Side-chain substitutions in a minibinder against a metallophosphoesterase

The target is a metallophosphoesterase from the Bacteroidota/Chlorobiota group.

Target sequence: MRIAIISDIHANLEALTTALEIIEKRDITEIICLGDIVGYGANPNECMELVLRHTSSIVLGNHDEAAVNLAAAEYFNPYARIAAEWTNSILTERNKEILSRSPYLIERHDILFVHASPYQPEWWYYILSPANAQKNFHYFKQSLCFVGHSHVPAVYCEDDRTTVVSKEKRFIVNVGSIGQPRDHVPKLSFGIFDTGTWRYENIRASYDITTAANKIYDAGLPSVLAERLYEGK

Starting binder sequence: DEEEEEEFDRSFVEVAEGYAEGQSDILPFDPAEVRRAIARAERRIAAAGGPGASELDRRTVRAGRELLPLVERRQRARRRRR

All structures and binding outcomes here are computed predictions rather than measurements.

The first variant is Gln23Asp + Pro28Ala + Ala32Ser. In the starting binder, Gln23 touches target Lys233 and hydrogen-bonds through its backbone to target Arg182, Pro28 rests against target Trp124, Tyr125 and Tyr126, and Ala32 makes no lasting contact. The predicted call is worse, so the starting binder remains the parent. Asp23 loses Lys233, while Ala28 keeps its aromatic neighbors. Removing proline may loosen the binding loop, although its effect cannot be separated from the others.

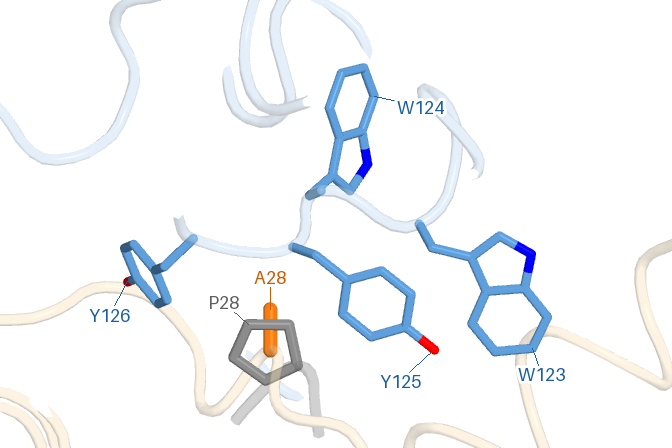
Pro28Ala beside target Trp124, Tyr125 and Tyr126, with the old side chain gray, the new one orange and target residues blue. The close-ups each come from a single predicted structure, whose polar contacts are dashed; the discussion ignores those that don't recur across predictions.

Gln23Thr + Gln75Ala shortens the same loop glutamine and a helix residue that lies against target Trp123. In simulations of the complex, this variant is predicted to bind more favorably, and it becomes the parent. Thr23 keeps the backbone bond to target Arg182 but gives up Lys233, and Ala75 still meets Trp123. No new contact explains the gain; shorter side chains may simply lose less freedom on binding.

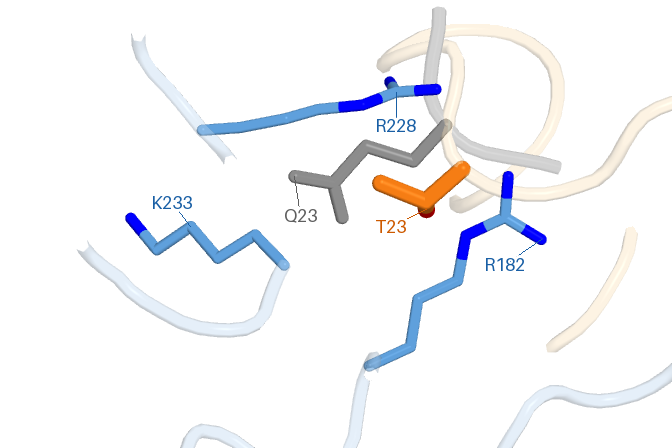
Gln23Thr with target Arg182, Arg228 and Lys233.

Asp25Ile replaces a loop residue that hydrogen-bonds to target Tyr40, Asn62 and His63, while sitting near the like charge of target Asp36. The modelled interaction loses a great deal of strength, and the parent is kept. Ile25 touches target His63, Phe76 and Ala80 but cannot make the side-chain hydrogen bonds. These evidently outweigh any relief from charge repulsion.

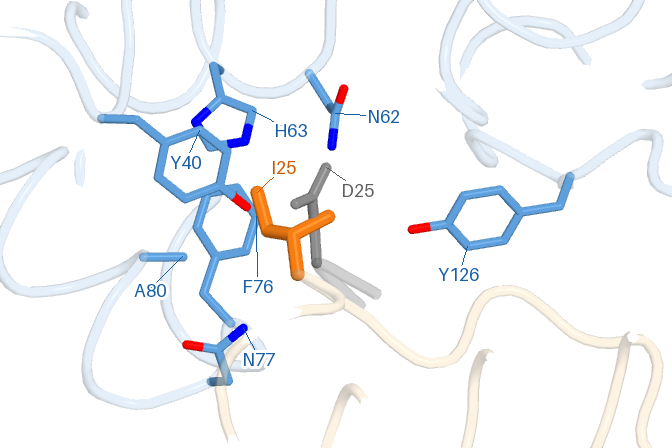
Asp25Ile among target Tyr40, Asn62, His63, Phe76 and Ala80.

In Ser11His + Ile26Val + Glu55Asp, the outgoing Ser11 only grazes target Asn132, Ile26 contacts target Phe76 and Trp124, and Glu55 has no steady partner. Predicted binding after these substitutions is stronger, and all three pass into the new parent. His11 reaches from the first helix to target Tyr126, Leu128 and Asn132, hydrogen-bonding to the last, while Val26 retains only Phe76. A ring that both fills space and forms a hydrogen bond is a plausible source of the gain, but it is not tested alone.

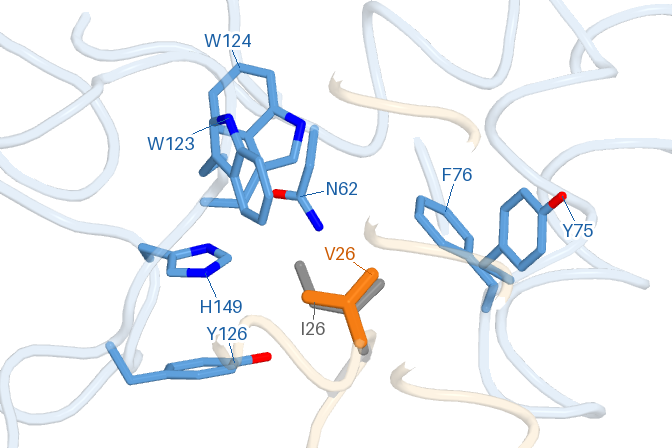
Ile26Val with target Phe76, Trp124 and neighboring residues.

Glu7Leu + His11Ile + Ala75Ile alters that histidine, along with Glu7, which touches target Ala131, and Ala75, which touches target Trp123. The prediction flags a large possible loss of affinity, so the parent stands. Leu7 leaves Ala131, and Ile11 keeps only target Leu128, although Ile75 adds target Tyr125. The first helix seems to lose much of its hold.

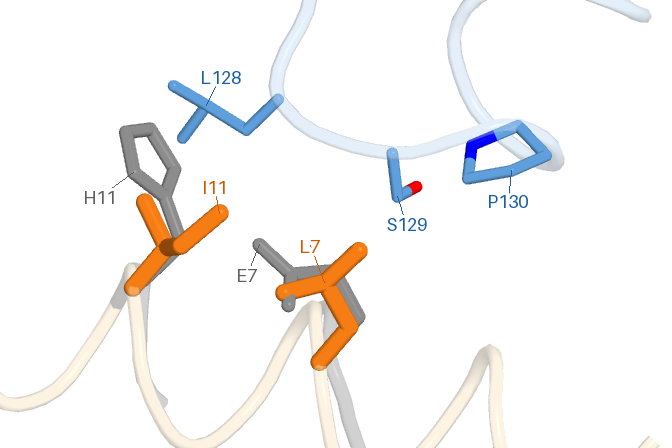
His11Ile and Glu7Leu near target Leu128, Ser129 and Pro130, with the old binder laid onto the new pose.

Val15Phe + Arg79Tyr + Arg82Leu changes binder residues that respectively contact target Tyr126, lie against target Trp123 and form a salt bridge with target Glu122. The computed call is far worse, and the variant is dropped. Phe15 reaches further, to target Leu128, Ser150 and Arg182, but the binder shifts and His11 loses Tyr126 and its hydrogen bond. Tyr79 hardly meets Trp123, and Leu82 cannot form the salt bridge. The bulky Phe15 may be displacing the helix.

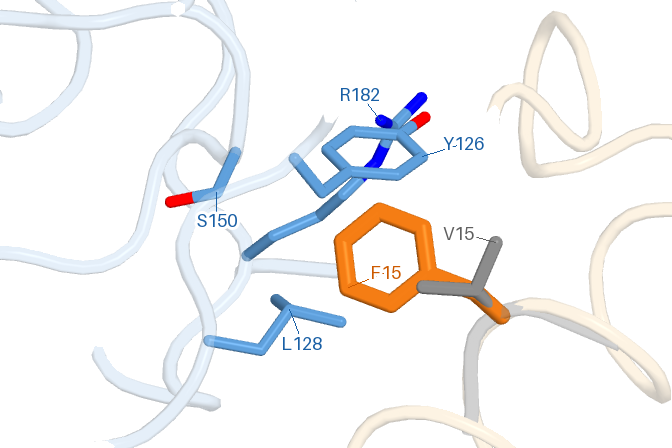
Val15Phe with target Tyr126, Leu128, Ser150 and Arg182, with the old binder laid onto the new pose.

Glu7Lys + Glu14Tyr removes acidic groups from the first helix, where Glu7 meets target Ala131 and Glu14 meets target Leu128. The variant is predicted to bind about as favorably as the parent, which is retained. Both new residues keep the same partners, suggesting that these contacts depend little on negative charge.

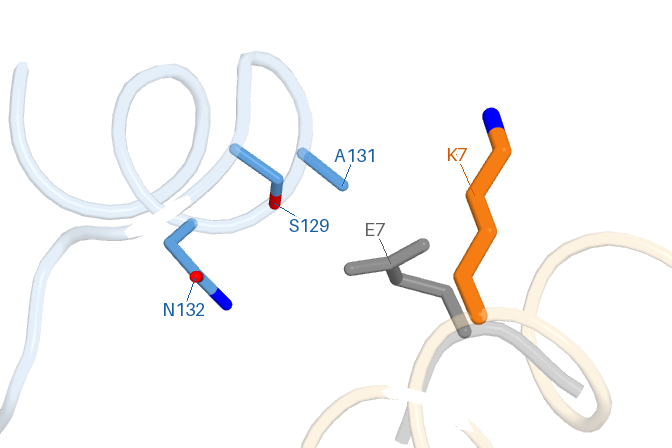
Glu7Lys near target Ser129, Ala131 and Asn132.

Arg74Glu + Ala77Ile + Arg78Tyr alters the third helix. Arg74 and Ala77 touch target Tyr75, and Arg74 also hydrogen-bonds to the backbone of target Trp123. Arg78 lies along Trp123, bonds to the backbone of target Glu122 and forms a salt bridge with target Glu65. The predicted interaction loses strength, leaving the parent in place. Tyr78 bonds to the Trp123 backbone and adds target Trp124, but the original polar links disappear. Removing positive charge near target glutamates is a likely cost.

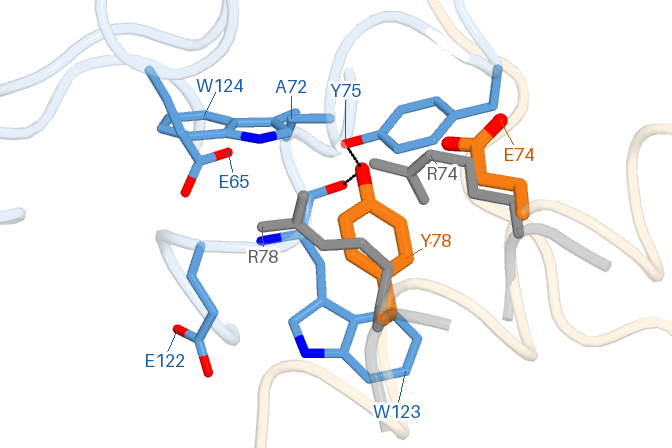
Arg78Tyr and Arg74Glu with target Glu65, Tyr75, Glu122, Trp123 and Trp124.

His11Phe + Arg73Glu replaces the ring bonded to target Asn132 and an arginine resting on target Tyr75. Modelled binding is much weaker, and neither substitution is kept. Both new residues retain their neighbors, but Phe11 cannot hydrogen-bond to Asn132. Either this loss or the charge reversal could be responsible.

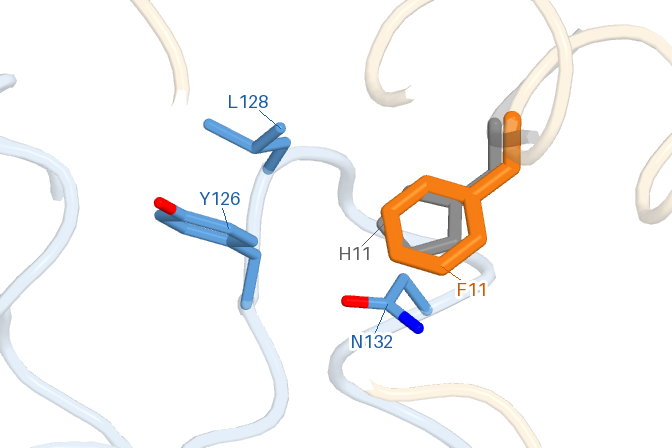
His11Phe with target Tyr126, Leu128 and Asn132.

His11Phe + Ala75Ser pairs the same ring exchange with a change to the alanine against target Trp123. The computed flag is a large possible affinity loss, and the parent is unchanged. Phe11 again lacks the hydrogen bond, and Ser75 only brushes Trp123. Two large losses sharing His11Phe suggest that the polar ring matters, though neither isolates it.

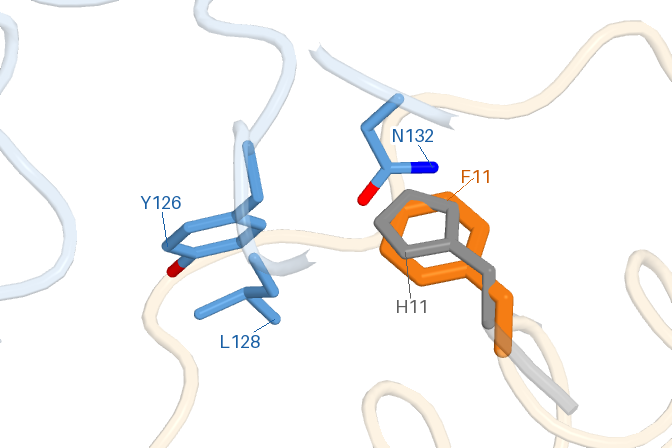
His11Phe beside target Tyr126, Leu128 and Asn132.

Arg74Tyr changes only the residue that contacts target Tyr75 and bonds to the backbone of target Trp123. The predicted call is better, and this variant becomes the parent. Tyr74 preserves both interactions and also lies against Trp123. Its ring probably suits the two aromatic neighbors, while its hydroxyl can supply the hydrogen bond that Glu74 lacked.

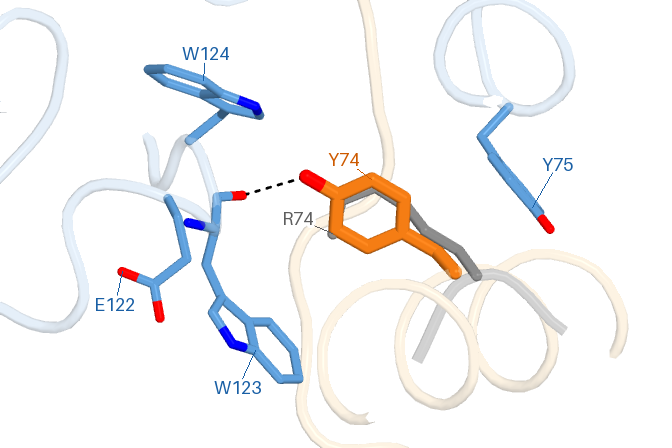
Arg74Tyr with target Tyr75, Glu122, Trp123 and Trp124.

Asp25His + Arg73Ile + Arg79Leu replaces the hydrogen-bonding loop aspartate and the arginines touching target Tyr75 and Trp123. The complex is predicted to form far less favorably, so the parent stays. Ile73 and Leu79 keep their partners. His25 bonds to target Asn62 and touches target His149, but loses the bonds to Tyr40 and His63, which is the likeliest cause.

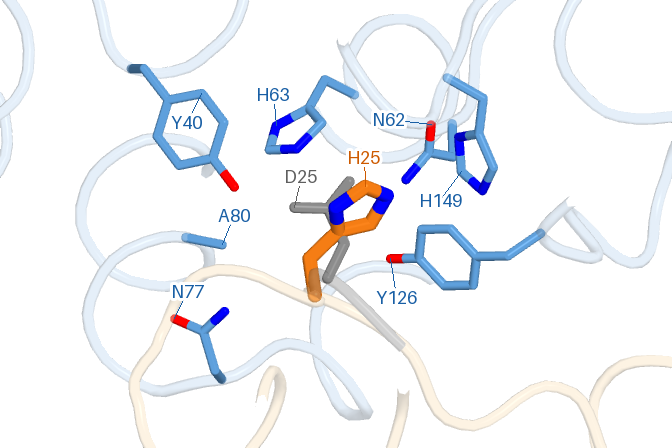
Asp25His with target Tyr40, Asn62, His63 and His149.

Asp25Asn + Pro28Gln neutralizes the aspartate and removes the proline that lies against target Trp124, Tyr125 and Tyr126. The interaction is predicted to lose much of its strength, and the variant is set aside. No reliable bound arrangement emerges, so new contacts cannot be assigned. Asparagine resembles aspartate in shape, hinting that the carboxylate matters, but losing proline could also disrupt the loop.

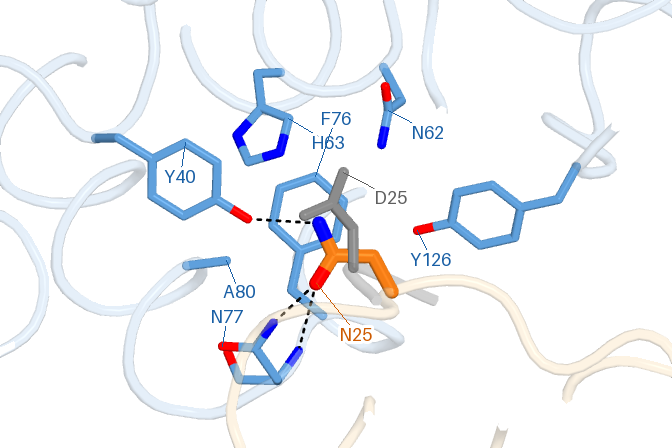
Asp25Asn with target Tyr40, Asn62, His63 and nearby residues.

Glu7Ile + Ala75Ile puts branched side chains at the binder positions facing target Ala131 and Trp123. Computed binding is weaker, and the parent is retained. Both contacts persist, while binder Asp25 loses target Phe76 and binder Gly22 regains a backbone bond to target Asn77. These changes offer no clear explanation.

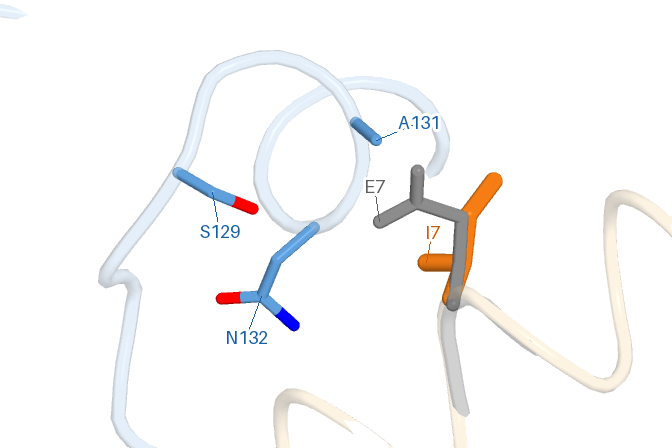
Glu7Ile near target Ser129, Ala131 and Asn132.

Asp25Leu + Arg78Phe + Arg81Leu removes the aspartate bonded to target Tyr40, Asn62 and His63, and both arginines paired with target Glu65. The prediction flags a large possible loss of affinity, and the variant is discarded. Its placement on the target is too uncertain to describe. Hydrophobic side chains presumably cannot replace the polar anchors at these two sites.

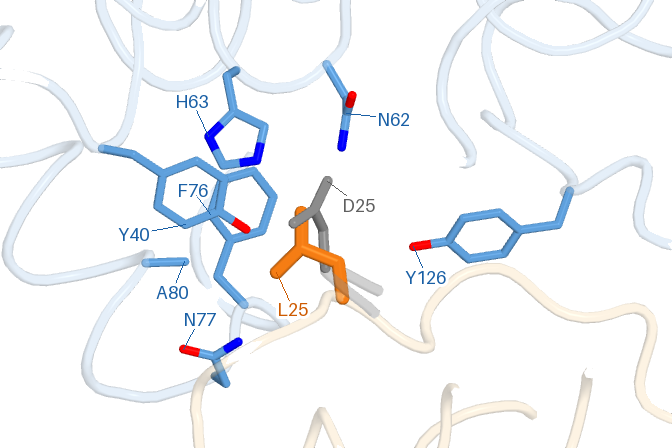
Asp25Leu with target Tyr40, Asn62, His63 and nearby residues.

The best design carries Ser11His + Gln23Thr + Ile26Val + Glu55Asp + Arg74Tyr + Gln75Ala. It has a confidently modelled interface and is predicted to bind far better than the starting binder.

Final binder sequence: DEEEEEEFDRHFVEVAEGYAEGTSDVLPFDPAEVRRAIARAERRIAAAGGPGASDLDRRTVRAGRELLPLVERYARARRRRR

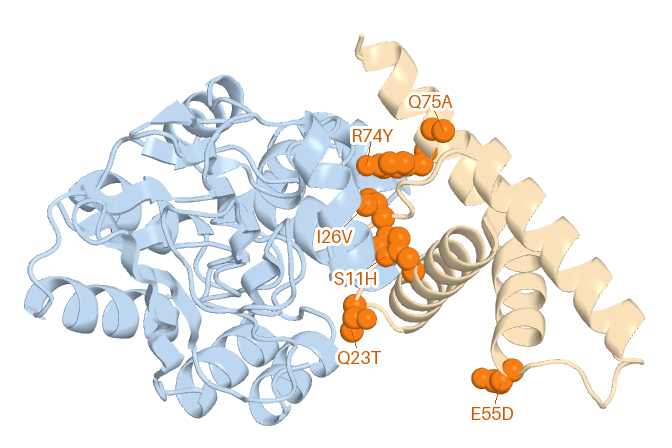
The final complex, with the target pale blue, the binder pale orange and side chains that differ from the start shown as orange spheres.

The predictions favor a binder that combines polar anchors with close aromatic contacts. In the loop, they favor Asp25 facing target Tyr40, Asn62 and His63, with Thr23, Val26 and Pro28 around it. In the first helix, they favor His11 against target Tyr126, Leu128 and Asn132, although its hydrogen bond is not seen in the final model, and a compact Val15. Positions 7 and 14 appear to tolerate some change.

In the third helix, the predictions favor Tyr74 against target Tyr75 and Trp123, a small Ala75, and arginines at 78 and 81 for target Glu65. The clearest substitutions to avoid are those that remove Asp25. Hydrophobic replacements for His11, bulk at 15 or 75 and loss of Pro28 or Arg78 also look unfavorable, though each was tried only alongside other changes.